# Mutational analysis of a nanobody designed against a BamE domain protein

A tyrosine on one strand of the target, a bacterial outer membrane protein assembly factor BamE domain-containing protein, presents its ring to the nanobody's CDR3. The site around it combines hydrophobic side chains with an arginine and an aspartate. All structures and binding outcomes described here are computed rather than measured.

Target sequence: MIACSRSFEHQPIGEGNVRMLVTAILLVGCAHVGSNFDATSLDWLREGTTKQEIQQKLGTPLRVGSDGGLPTWTYGYYEYRLFGDSNNKDLVLRFASDGTVKSWTFATTFPEEKKKLDPALQP

Starting nanobody: EVQLVESGGGLVQPGGSLRLSCVGSGRTLEGFYTGWYRQAPGQEPEFLARIDTGGSISYADSVKGRFTISRDLAKSTVYLQMDYLKPEDTAVYYCNAIDTDEKEFAWGQGTQVTVSS

Numbering is sequential along each chain and follows no antibody scheme. In the starting model, the tyrosine, Y80, lies against binder I98 and F105, while framework residues of the binder cover target V28 to A31, R81 and L82.

## 1. Y33->F

The CDR1 mutation Y33->F is predicted to be very harmful. Binder Y33 rests against target V33, whereas the mutant cannot be placed reliably. Phenylalanine lacks only the hydroxyl, which suggests that this group matters, although it forms no modelled hydrogen bond to the target.

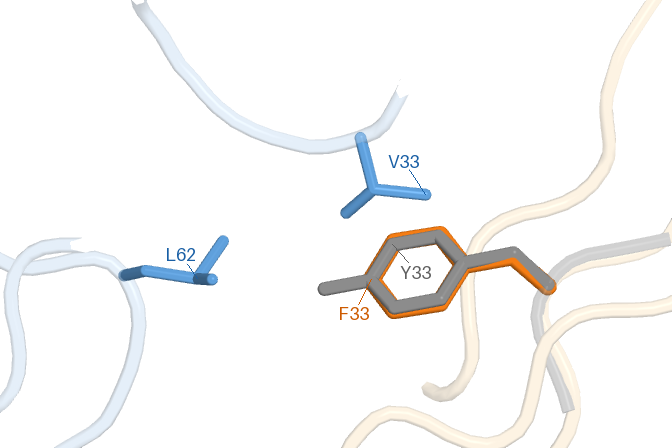
Y33->F overlaid on the earlier pose, with the old side chain in gray, the new one in orange and target V33 and L62 in blue. Throughout, dashed lines are the polar contacts of just the one model drawn; the text goes by what most predictions agree on, which may be fewer bonds.

## 2. K103->N

Predicted affinity is lower with K103->N in CDR3. The lysine forms a salt bridge with target D90, and the mutant has no dependable binding mode. Asparagine, shorter and uncharged, probably cannot replace that pairing.

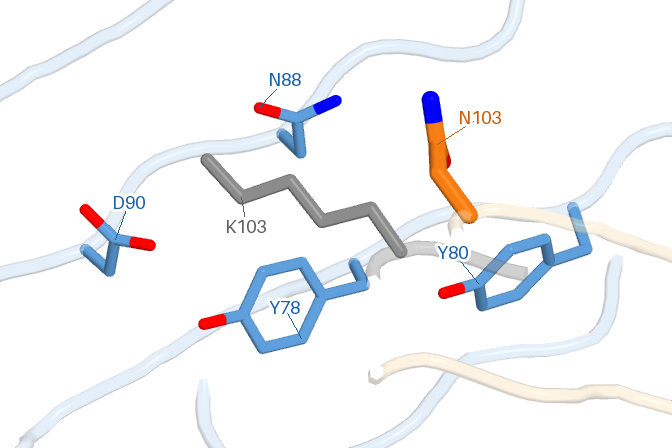
K103->N with target Y78, Y80, N88 and D90.

## 3. F105->L

The calculation strongly disfavors F105->L, also in CDR3. The phenylalanine lies against target Y80 and S86, but the leucine mutant's placement is uncertain. A branched side chain may fit poorly where a flat ring meets Y80.

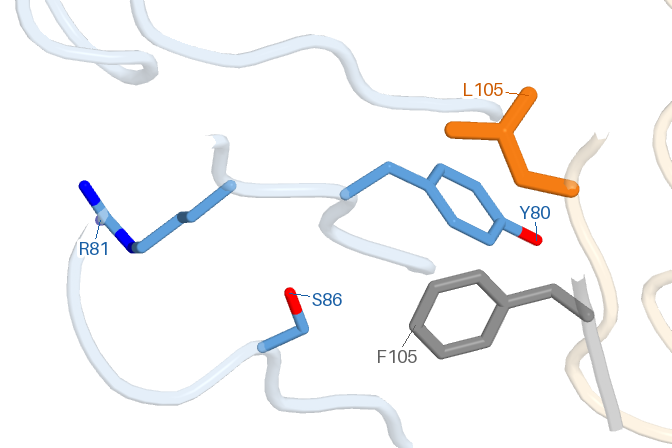
F105->L with target Y80, R81 and S86.

## 4. K103->P

K103->P is predicted to be highly deleterious. Proline removes the charge that pairs with target D90, and no convincing complex emerges. It also lacks a backbone NH and restricts the chain, so it may distort CDR3.

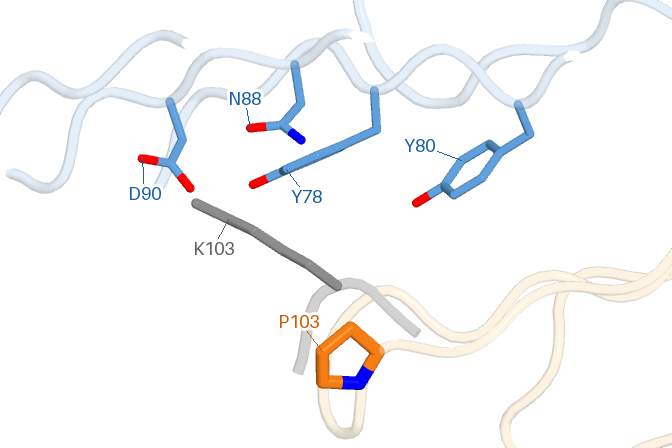
K103->P beside target Y78, Y80, N88 and D90.

## 5. D101->Q

D101->Q in CDR3 is predicted to be beneficial, and this mutant becomes the running best. The aspartate's salt bridge with target R63 gives way to glutamine packing against the same residue. An exposed ion pair often gains little over contact with water, so the longer, neutral side chain may suit this arginine better.

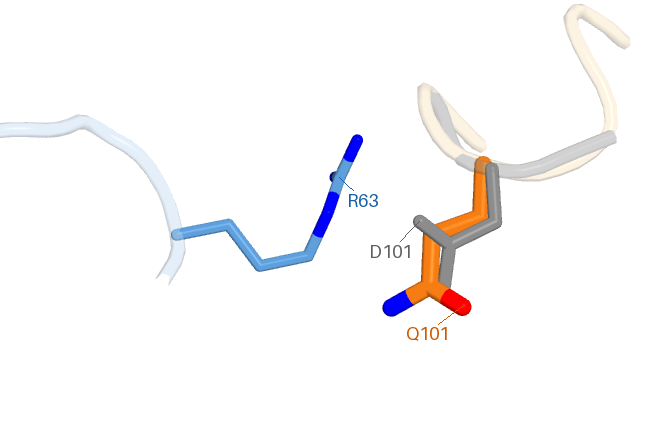
D101->Q with target R63.

## 6. K103->V

With K103->V, predicted affinity is much lower than for the new running best. Valine cannot form the lysine's salt bridge to target D90, and the mutant finds no reliable orientation. As with asparagine and proline, the lost charge is a likely cause.

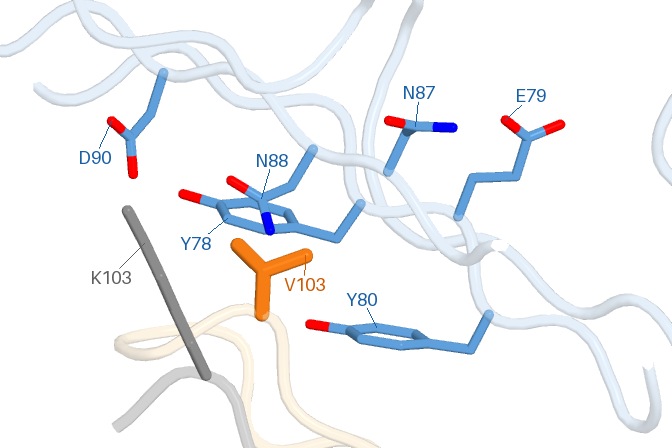
K103->V overlaid on the earlier pose, near target Y78, Y80, N88 and D90.

## 7. R50->Y

The CDR2 mutation R50->Y is disfavored by the calculation. Arginine donates a hydrogen bond to the backbone of target H32, while tyrosine instead touches target M1. Contact with a presumably mobile chain end seems a poor exchange for a bond to a strand.

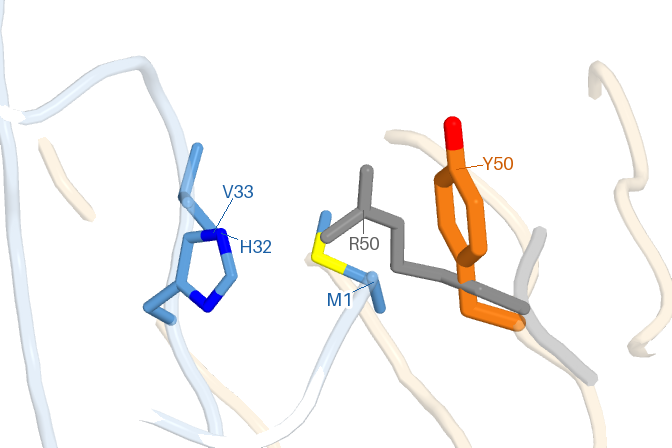
R50->Y with target M1, H32 and V33.

## 8. T100->L

T100->L in CDR3 is predicted to be very harmful. Threonine sits against target V33 and Y78 and hydrogen-bonds to R63, whereas the mutant's contacts cannot be assigned with confidence. Leucine has no hydroxyl for that bond and may also crowd the site.

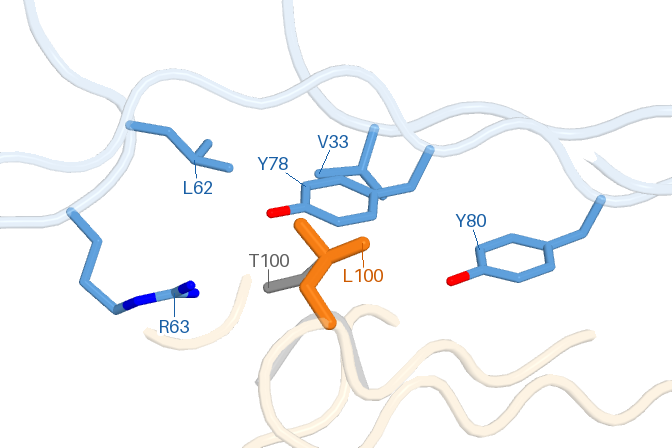
T100->L overlaid on the earlier pose, among target V33, L62, R63, Y78 and Y80.

## 9. G54->D

Predicted affinity is higher with G54->D in CDR2, which joins Q101 in the running best. Neither glycine nor aspartate makes a persistent contact with the target here, so the contacts do not explain the gain. An effect on loop shape or overall charge is possible.

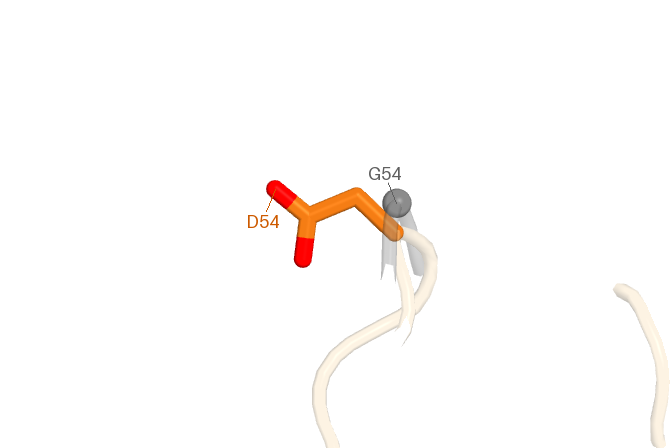
G54->D, with no target residue near enough to draw.

## 10. K103->V

Repeated with D54 present, K103->V is again strongly disfavored by the calculation. The lysine still pairs with target D90 in the running best, and the valine mutant again lacks a trustworthy placement. The CDR2 change apparently does not relieve this dependence.

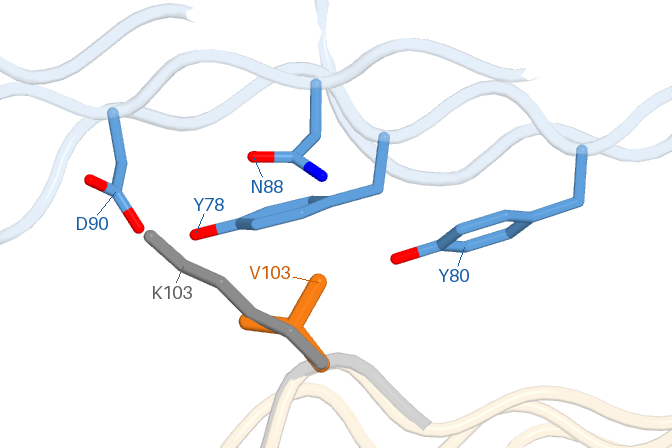
K103->V overlaid on the earlier pose, with target Y78, Y80, N88 and D90.

## 11. Y33->G

Y33->G is predicted to be severely deleterious. Glycine removes the whole side chain that covers target V33, and the complex becomes ill defined. Lost packing and a more flexible CDR1 could both contribute.

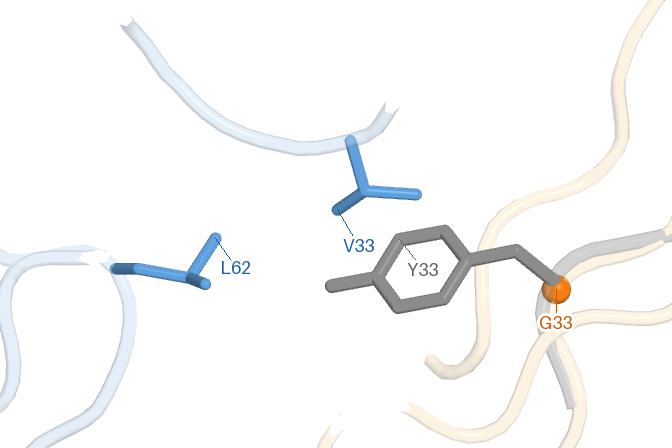
Y33->G overlaid on the earlier pose, beside target V33 and L62.

## 12. T100->G

Predicted affinity is far lower for T100->G. Glycine has no side chain to meet target V33 and Y78 or to bond with R63, and no clear binding mode results. Since both a larger and a smaller residue fare badly, threonine's combination of compact shape and hydroxyl appears important.

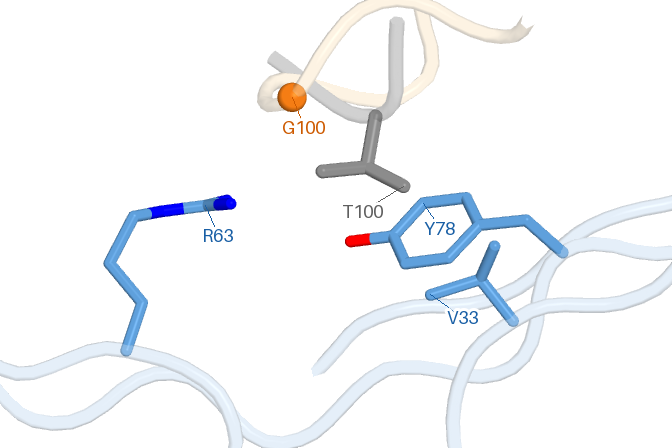
T100->G overlaid on the earlier pose, with target V33, R63 and Y78.

## 13. N96->L

N96->L, at the base of CDR3, is predicted to be very harmful. The asparagine only grazes target A31, yet the mutant cannot be positioned with confidence. So slight a contact does not account for the loss, and the asparagine may instead support the loop's shape.

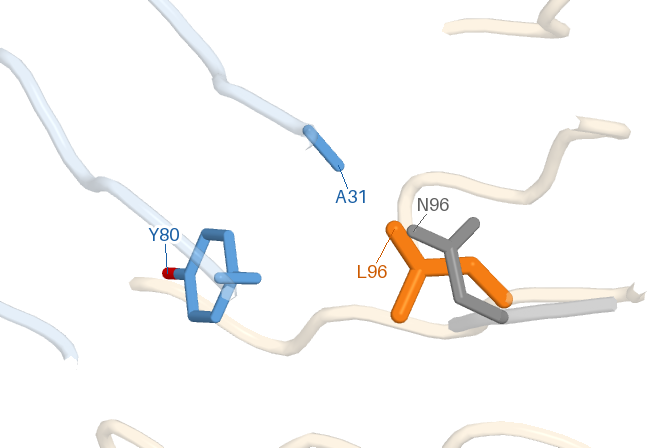
N96->L with target A31 and Y80.

## 14. Y33->F

On the running best carrying D54 and Q101, Y33->F remains strongly disfavored by the calculation. This time the phenylalanine does lie against target V33, as the tyrosine does. That contact therefore leaves the loss unexplained, pointing again to some role for the hydroxyl.

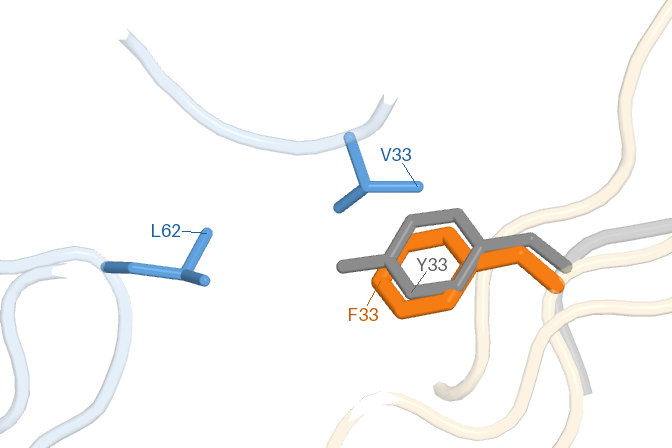
Y33->F with target V33 and L62.

## 15. F105->L

In the same background, F105->L once more gives much lower predicted affinity. The ring's packing against target Y80 and S86 is replaced by an uncertain interface. Hydrophobic character alone appears insufficient at this position.

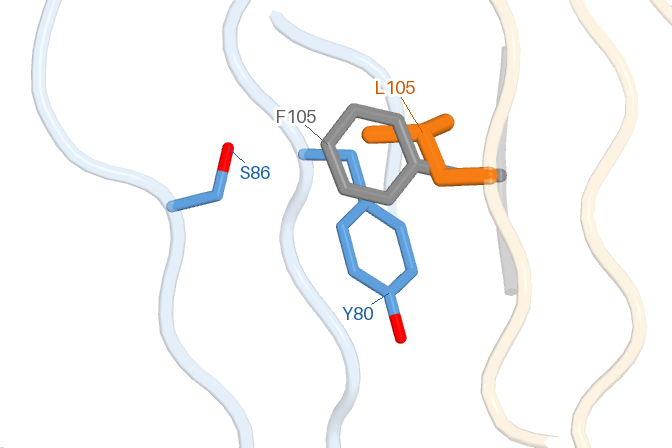
F105->L overlaid on the earlier pose, near target Y80 and S86.

## 16. N96->D

N96->D is predicted to be deleterious. Where asparagine brushes target A31, aspartate packs against target Y80 and hydrogen-bonds to it. However, the nanobody shifts, and binder W107 loses a hydrogen bond to the backbone of target R81. The rearrangement seems to cost more than the new bond provides.

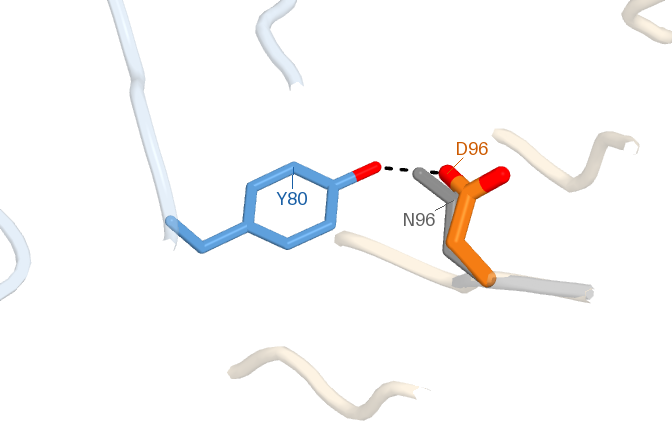
N96->D with target Y80, the old binder overlaid on the new pose.

## 17. F105->G

F105->G is predicted to be helpful and is carried into the running best. Unlike the ring that lies against target Y80 and S86, glycine only skims Y80. Packing is gained elsewhere, however: binder P45 on target V28, binder N96 on target A31, and binder I98 on target H32. Removing the side chain may let the nanobody settle closer, whereas leucine would lose the ring without freeing the space.

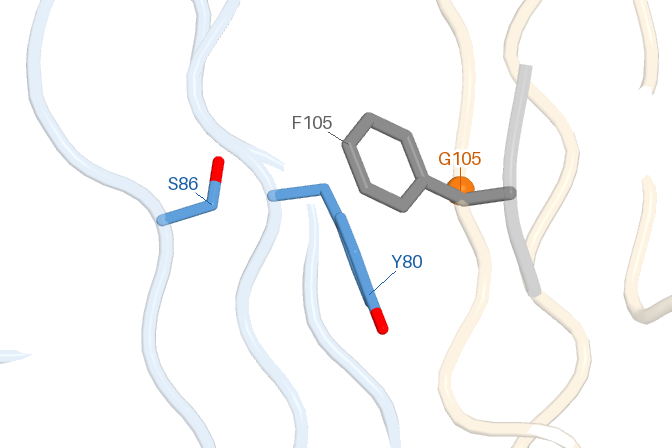
F105->G with target Y80 and S86.

## 18. Y33->A

The calculation heavily disfavors Y33->A. A methyl group replaces the ring that meets target V33, and the mutant has no well-defined position on the target. Together with the glycine and phenylalanine mutants, this suggests that the complete tyrosine is needed.

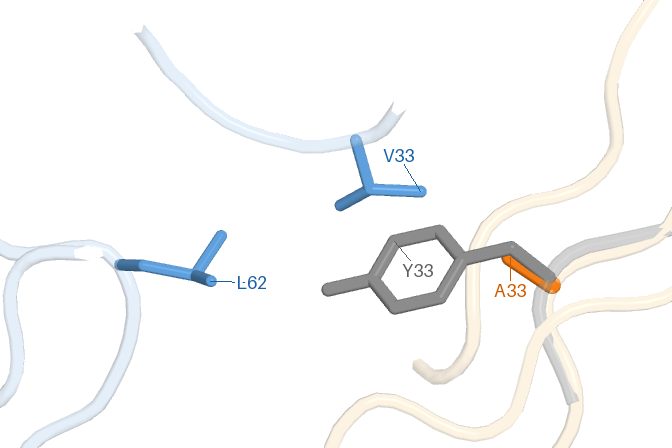
Y33->A overlaid on the earlier pose, with target V33 and L62.

## What the predictions favor

The overall best design carries G54->D, D101->Q and F105->G. Its predicted affinity is much higher than that of the starting nanobody, and its interface is modelled with confidence.

Final nanobody: EVQLVESGGGLVQPGGSLRLSCVGSGRTLEGFYTGWYRQAPGQEPEFLARIDTDGSISYADSVKGRFTISRDLAKSTVYLQMDYLKPEDTAVYYCNAIDTQEKEGAWGQGTQVTVSS

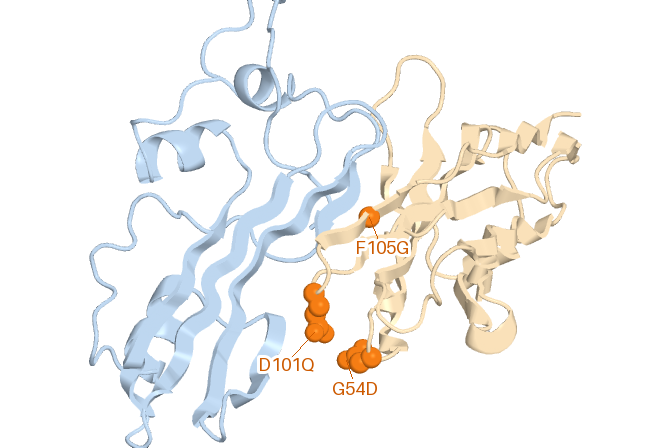
The final complex, with the target in pale blue, the binder in pale orange and side chains that differ from the start as orange spheres.

Against this target, the predictions favor a binder with tyrosine at 33 over target V33, arginine at 50 bonding to the backbone of target H32, a compact threonine at 100 among target V33, Y78 and R63, and lysine at 103 opposite target D90. Asparagine is preferred at binder 96, beside target A31. Every replacement tried at these positions lowers predicted affinity.

In the final model, target Y80 hydrogen-bonds with the backbone of binder K103 and E104, and its own backbone bonds to binder W107. Binder Y37, P45, Y94, I98 and W107 supply much of the hydrophobic packing, although none is tested by mutation.

The calculation also prefers neutral glutamine to aspartate at binder 101 against target R63, aspartate at 54 for reasons the contacts do not show, and glycine at 105, which appears to allow closer packing nearby. It argues against leucine at 96, 100 or 105, against losing the hydroxyl at 33 or the charge at 103, and against trading a bond to the target's backbone for a new side-chain contact.